Mutating a Nanobody Against a ParB-like Nuclease Domain-Containing Protein

Target, a ParB-like nuclease domain-containing protein or one domain of it: MAERKINTEIWLKNPRHSNYPAAADYLDLLLPRSRVQKIVAELKKEKTVLKKAKDILRASQLPLLPPENIHVKENIAKVKSGKKLSPVLLVRSERLIIADGYHRVCSIYYLSEDFDIPCRITDNR

Starting nanobody (VHH): QVQLVESGGGLVQTGGSLRLSCAASGRTFSEYNMGWFRQAPGKEREFVSSIFAANGLTFYANSVKGRFTISRDNAKNTVYLQMNSLKAEDTAVYYCAADKNLGGLFNVPEEYDYWGQGTQVTVSS

Predicted structure:
Amino acid sequence: MAERKINTEIWLKNPRHSNYPAAADYLDLLLPRSRVQKIVAELKKEKTVLKKAKDILRASQLPLLPPENIHVKENIAKVKSGKKLSPVLLVRSERLIIADGYHRVCSIYYLSEDFDIPCRITDNR
Amino acid sequence: QVQLVESGGGLVQTGGSLRLSCAASGRTFSEYNMGWFRQAPGKEREFVSSIFAANGLTFYANSVKGRFTISRDNAKNTVYLQMNSLKAEDTAVYYCAADKNLGGLFNVPEEYDYWGQGTQVTVSS
Repeated sequence: MAERKINTEIWLKNPRHSNYPAAADYLDLLLPRSRVQKIVAELKKEKTVLKKAKDILRASQLPLLPPENIHVKENIAKVKSGKKLSPVLLVRSERLIIADGYHRVCSIYYLSEDFDIPCRITDNR
Repeated sequence: QVQLVESGGGLVQTGGSLRLSCAASGRTFSEYNMGWFRQAPGKEREFVSSIFAANGLTFYANSVKGRFTISRDNAKNTVYLQMNSLKAEDTAVYYCAADKNLGGLFNVPEEYDYWGQGTQVTVSS
């Protein structure tokens, strides 16, 4: 059986360093600072895993942003031009929180809802 | 600018195969994302397949996945569509198209600026 691997034509192998402060800024709206700091530290340690674009959106219950969204278009242009996207940061809660990468998930969905998205996932604790 | 000429269409029985070619003339073929579209009488033009220039990523309509294969040869300025296991519903005029808009969707005809004249594919049942 073929092993599922990160598509390195689309994705960096690891999240950019700047994605962690971005995730922290978003999580600060939802959770106390001490918990946010712990979650971000755990995301940095997590192994990168693959989840389908459609499953991430369904688990988060977030809408698919329209293709006219400027950030969705920008990410599509990155893929078409051979530039790479950063893996997504996720937090398990009652609903899946996309702590960083919501626009990237939407953009990849338009390429294929079944495409694997490299992500790091930890629990909300 | 680029000029596109399709060839390789014809009459074939169900289960048969055809290989379409799209010869491009003009500078910078290697920079264009390329697509195949088809249109049956009385129907809207529909996406078949595309291939990105920068990274060689390929995409297929669900109706043709596993049966059709797109490829490109930049040295020959040519895009190919290998069509296997042909069905009556594959009967259509097939068009080659070149993508100018990096931020646009690969499966939307309006995102393509250059089009060939089309080649007829007829699959007899």

The site comprised helical target residues, including K73, A77, V79, K80, S81, Y110 and L111, and loop residues such as E9, I10, P67 and F115. The nanobody reached it through two loops, CDR2 (F52, A54, N55, L57, F59) and CDR3 (D99 to F106). Numbering is sequential along each chain and follows no antibody scheme.

All structures and binding effects were computed, not measured. Every mutation was in the nanobody, and each mutant was compared with the parent sequence, the best design up to that point.

Mutant 1. N33W with G103V was strongly disfavored by the calculation. N33, in CDR1, had grazed target K80, and G103 had lain near target K73, I76 and A77. The larger side chains may not have fitted, but no reliable complex emerged to show this. The starting design was retained.

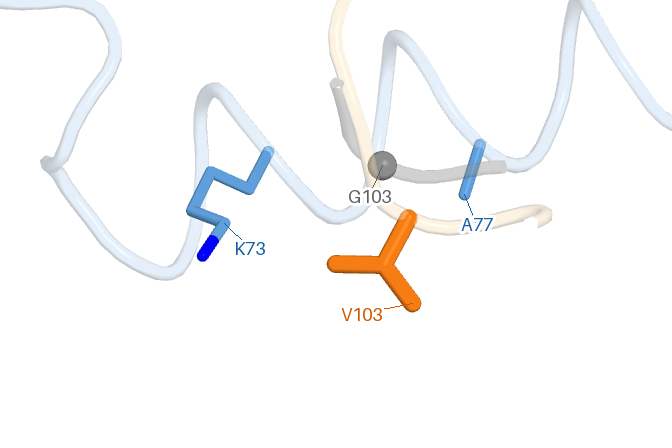
G103V beside target K73 and A77, with the old side chain gray, the new one orange and target residues blue. In every panel, a dashed line is a polar contact in that particular model; the description keeps to bonds found in a majority of the models.

Mutant 2. A53S with L102G was predicted to improve binding. L102 had packed against target A77 and K80, whereas G102 made a backbone hydrogen bond to that lysine, replacing one from binder N101. S53 brushed the lysine, binder N33 now packed against it, and binder F52 gained contact with target V79. Glycine may have let the loop settle more closely, although neither mutation was tested alone. Both entered the parent sequence.

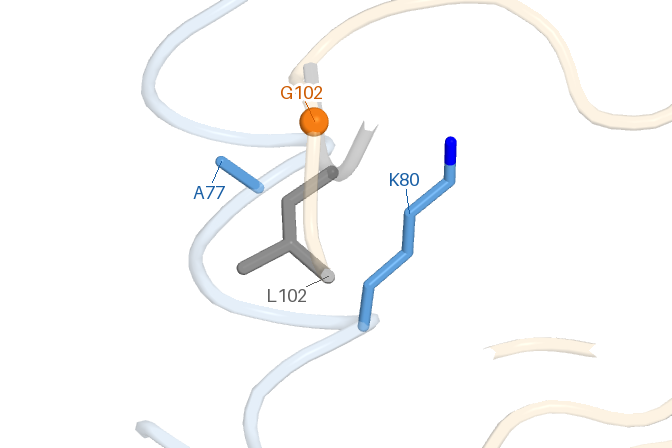
L102G beside target A77 and K80.

Mutant 3. The calculation strongly disfavored N33E with D99F. E33 still lay against target K80, but F99 scarcely reached it, and the salt bridge from D99 was gone. An acid at position 33 apparently could not replace that charge pair.

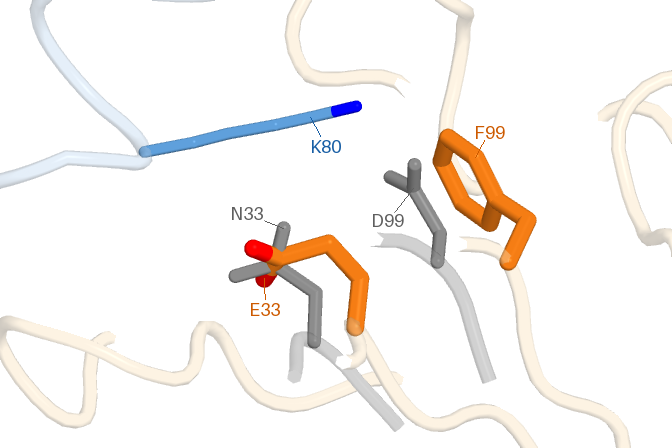
N33E and D99F around target K80.

Mutant 4. F52G with N101A was predicted to impair binding severely. The F52 ring had spanned target V79, K80 and L111, while glycine kept only a faint contact with the lysine. Binder N55 and G102 also lost their hydrogen bonds. Since position 101 merely grazed target A77 before and after, the missing ring was the likelier cause.

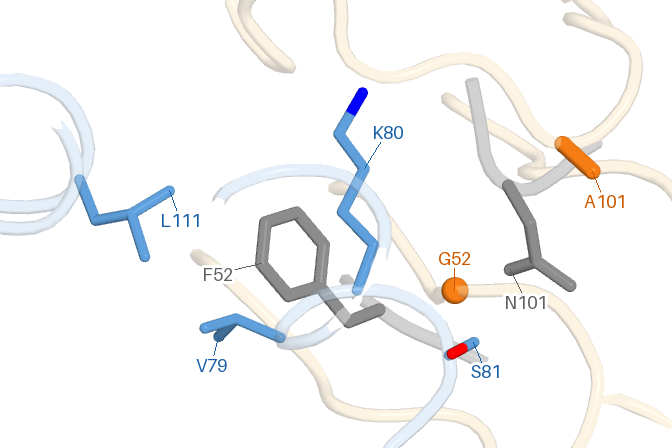
F52G and N101A with target V79, K80, S81 and L111.

Mutant 5. Combining L57Y and L105E was strongly disfavored, and no dependable binding mode was found. L57 had rested on target I10, and L105 on target P67 and Y110. Placing a charge against that largely nonpolar surface was probably costly, though the bulkier tyrosine may have contributed.

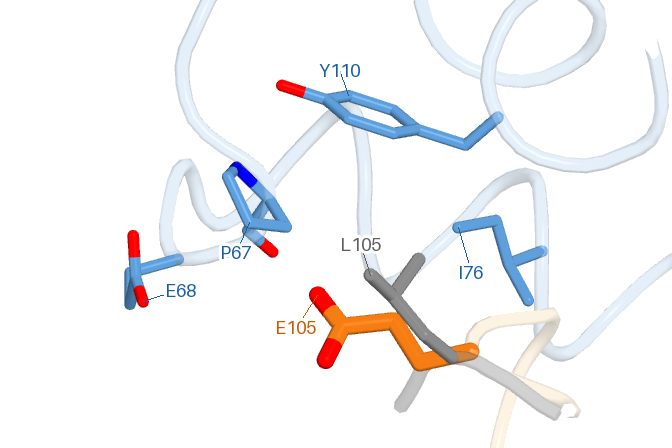
L105E, overlaid on the parent pose, with target P67, E68, I76 and Y110.

Mutant 6. For F52W with N55D, the prediction was greatly impaired binding. The nanobody could not be placed with confidence, so only the old contacts offered clues. Tryptophan may have crowded the space F52 occupied, while aspartate would have put a negative charge where N55 had packed against the acidic target E9.

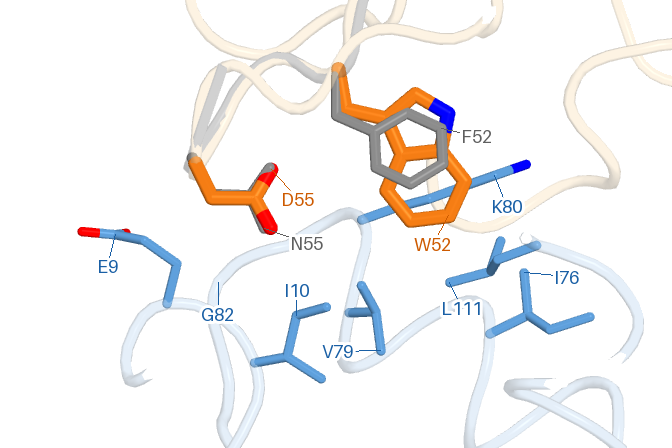
F52W and N55D, overlaid on the parent pose, near target E9, V79, K80 and L111.

Mutant 7. G103Y with F106Y was disfavored. Y103 packed against target K73, E74 and A77, and Y106 kept its contact with target L111 while adding a hydrogen bond to its backbone. However, target K80 lost both its packing with binder N33 and its hydrogen bond to binder G102, which may have outweighed the gains.

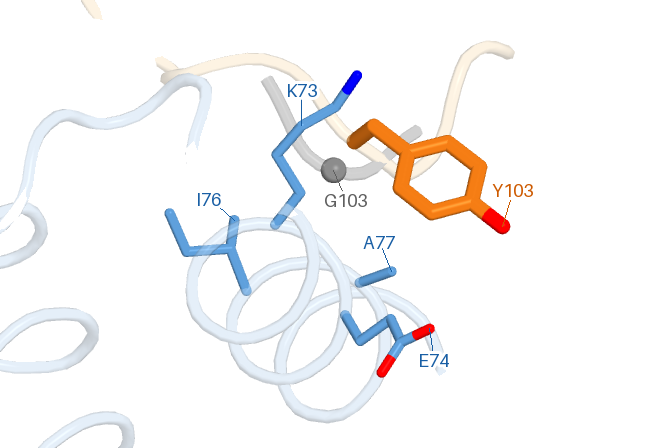
G103Y beside target K73, E74, I76 and A77.

Mutant 8. L57R and D99E together were predicted to impair binding. R57 exchanged leucine's packing on target I10 for hydrogen bonds to the backbone of target E9, V79 and G82. Neighboring contacts shifted, and binder F52 lost target L111. E99 preserved the salt bridge to target K80, so suspicion fell mainly on the arginine.

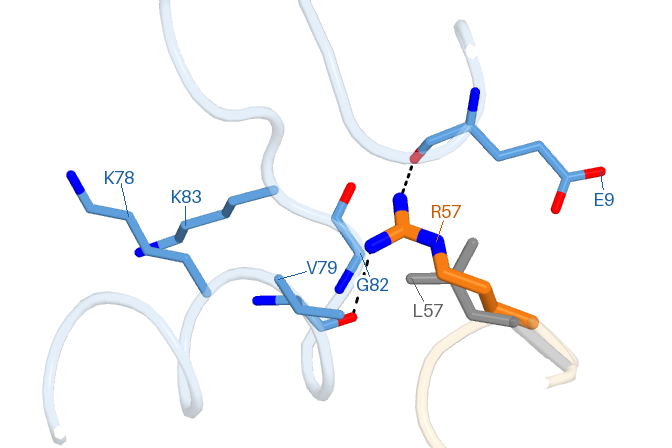
L57R near target E9, V79 and G82, with the parent nanobody overlaid on the mutant's pose.

Mutant 9. The calculation disfavored G102P with G103S. Proline, which has no backbone NH, lost the hydrogen bond from position 102 to target K80, although binder N101 regained one. S103 reached target K73, but binder F52 lost its packing with target V79 and L111. The loop may have needed the backbone freedom of its glycines.

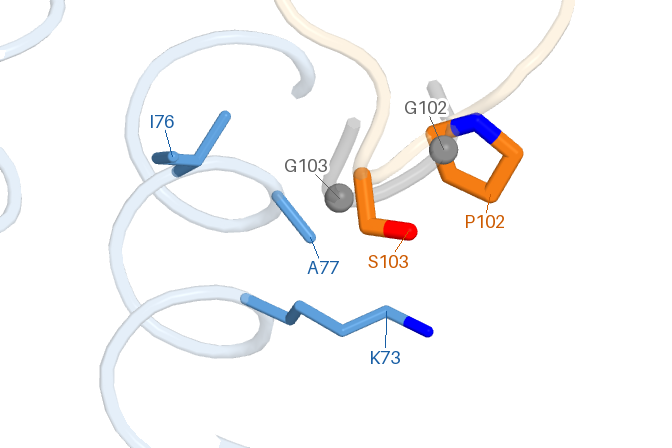
G102P and G103S beside target K73, I76 and A77.

Mutant 10. F52Y with F59I was strongly disfavored and gave no trustworthy complex. Both phenylalanines had contacted target L111, with F59 also meeting target F115. A hydroxyl may have been poorly accommodated at position 52, or isoleucine may have covered this hydrophobic patch less well than a flat ring.

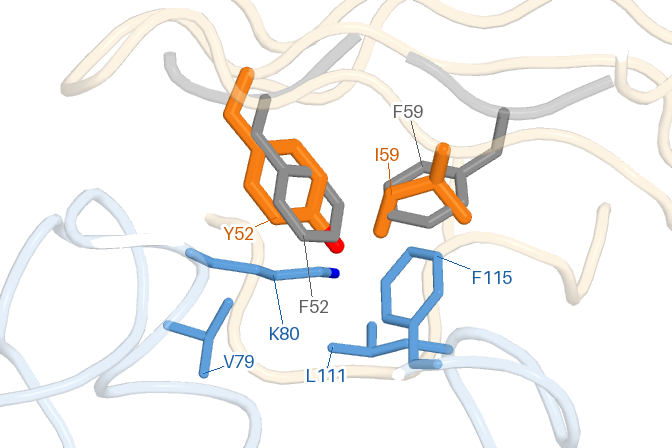
F52Y and F59I with target V79, K80, L111 and F115.

Mutant 11. N55R with L105M was predicted to impair binding greatly. R55 formed a salt bridge with target E9 but gave up the hydrogen bond to the target V79 backbone. M105 kept target Y110 and lost target P67. These losses seemingly mattered more than the charge pair or the new hydrogen bonds from binder S53 and A54 to target K80.

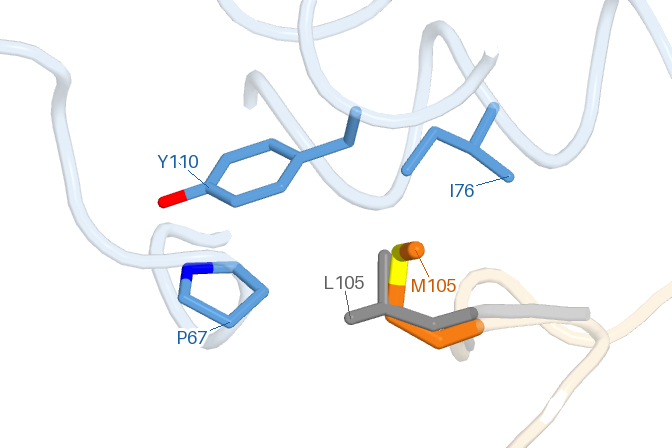
L105M beside target P67, I76 and Y110.

Mutant 12. A54G with N101G was favored by the calculation. A54 had packed against target S81, whereas G54 made a backbone-to-backbone hydrogen bond with target K80, and binder N55 gained contact with target G82. Position 101 gave up only a marginal contact with target A77. Removing the alanine methyl group plausibly let the backbones approach. Both mutations were carried forward.

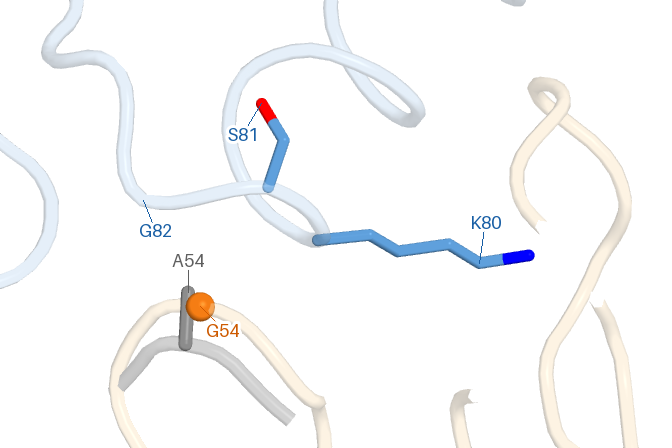
A54G beside target K80, S81 and G82.

Mutant 13. For N55T with D99E, the prediction was improved binding. T55 kept the contact with target E9 and the hydrogen bond to the target V79 backbone, and it packed against that valine in place of target G82. Threonine's hydroxyl and methyl groups may suit this double role. E99 maintained the salt bridge with target K80, and its contribution could not be separated. This mutant became the parent sequence.

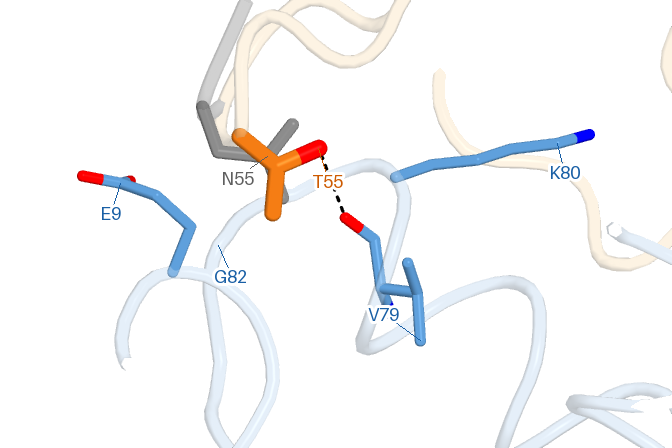
N55T among target E9, V79, K80 and G82.

Mutant 14. T55N with E99M was disfavored. Asparagine retained the hydrogen bond but packed against target G82 instead of target E9 and V79. Uncharged M99 hardly contacted target K80. Both the reversal at position 55 and the lost salt bridge could have contributed.

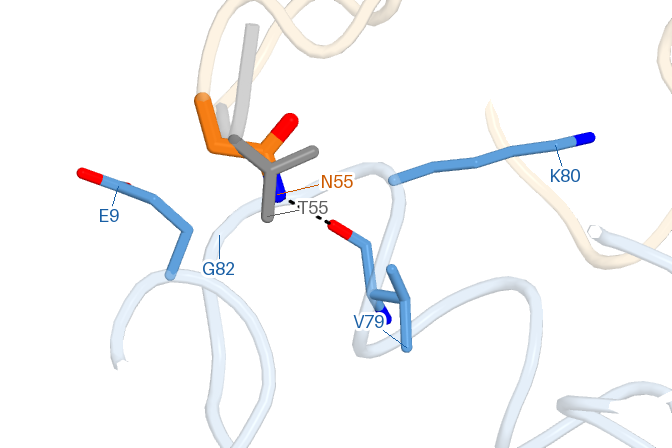
T55N among target E9, V79, K80 and G82.

Mutant 15. F59Y and F106Y together were predicted to impair binding. Both rings kept their partners, target L111 and F115 for position 59 and target L111 for position 106, although binder F52 lost target V79. The contacts explained little, but hydroxyl groups may have been unwelcome on this nonpolar patch.

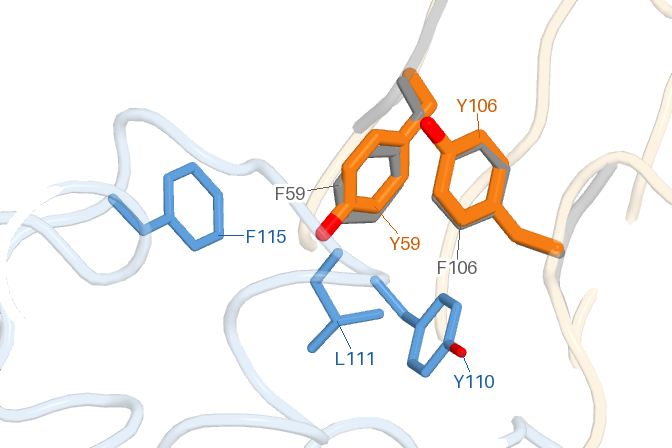
F59Y and F106Y with target Y110, L111 and F115.

Mutant 16. The calculation strongly disfavored G102A with G103P. A102 kept the backbone hydrogen bond to target K80, binder L105 added another, and P103 packed against target K73 and E74. These contacts did not account for the result. Strain from replacing two flexible glycines was one possibility.

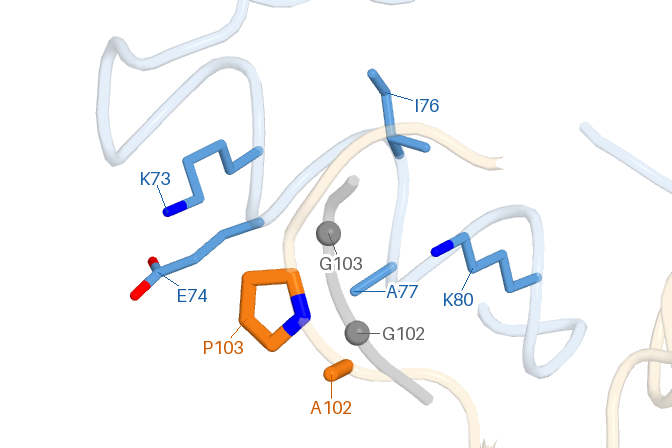
G102A and G103P near target K73, E74, A77 and K80.

Mutant 17. F52R with T55Y was predicted to impair binding severely, leaving no reliable pose to inspect. Arginine would have brought a positive charge to the ring's place beside target K80, and tyrosine may have been too large for threonine's place against target E9 and V79.

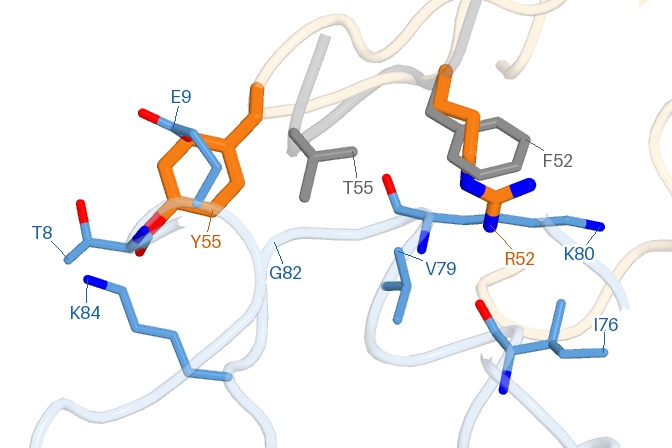
F52R and T55Y, overlaid on the parent pose, near target E9, V79, K80 and G82.

Mutant 18. L57P with G101R was strongly disfavored, and its placement on the target was uncertain. Proline may have distorted CDR2 while removing leucine's contact with target I10. Arginine added bulk and charge where glycine had at most brushed target A77, on a lysine-bearing helix. The parent sequence was retained.

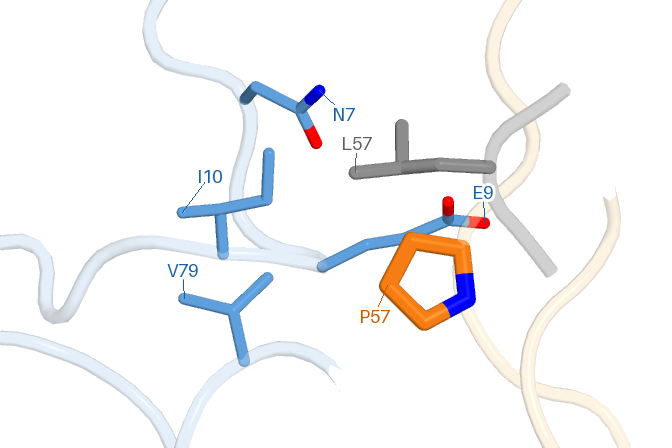
L57P near target N7, E9, I10 and V79.

The best design overall was mutant 13, carrying A53S, A54G, N55T, D99E, N101G and L102G. The calculation strongly favored it over the starting nanobody, and its interface was predicted with confidence.

Final sequence: QVQLVESGGGLVQTGGSLRLSCAASGRTFSEYNMGWFRQAPGKEREFVSSIFSGTGLTFYANSVKGRFTISRDNAKNTVYLQMNSLKAEDTAVYYCAAEKGGGGLFNVPEEYDYWGQGTQVTVSS

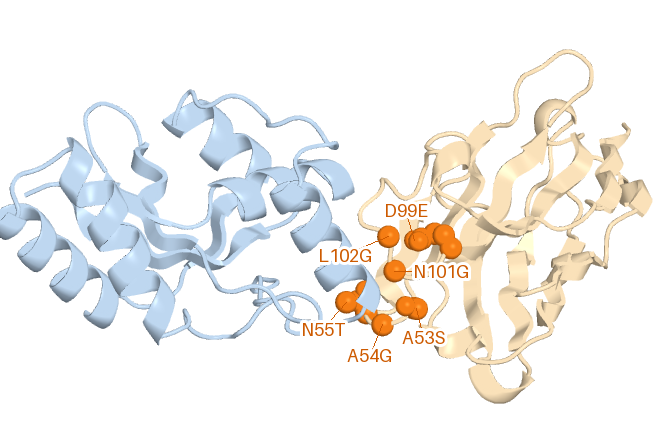
The whole final complex, with the target pale blue, the nanobody pale orange and side chains that differ from the start as orange spheres.

The predictions favored a binder built around target K80. An acid at binder position 99 supplied the salt bridge, N33 and F52 packed against the lysine, and glycines at 54, 102 and 104 hydrogen-bonded to it through their backbones. A small, neutral polar residue at 55, threonine in the best design, engaged the target V79 backbone.

Around this center, the predictions favored nonpolar side chains: phenylalanines at 52, 59 and 106 around target L111, leucine at 57 against target I10, and leucine at 105 against target P67 and Y110. They argued against replacing F52 or G103, removing the acid at 99, or adding charges and hydroxyl groups at the hydrophobic contacts, even when new hydrogen bonds appeared. Because mutations came in pairs, these preferences for single positions remained inferences.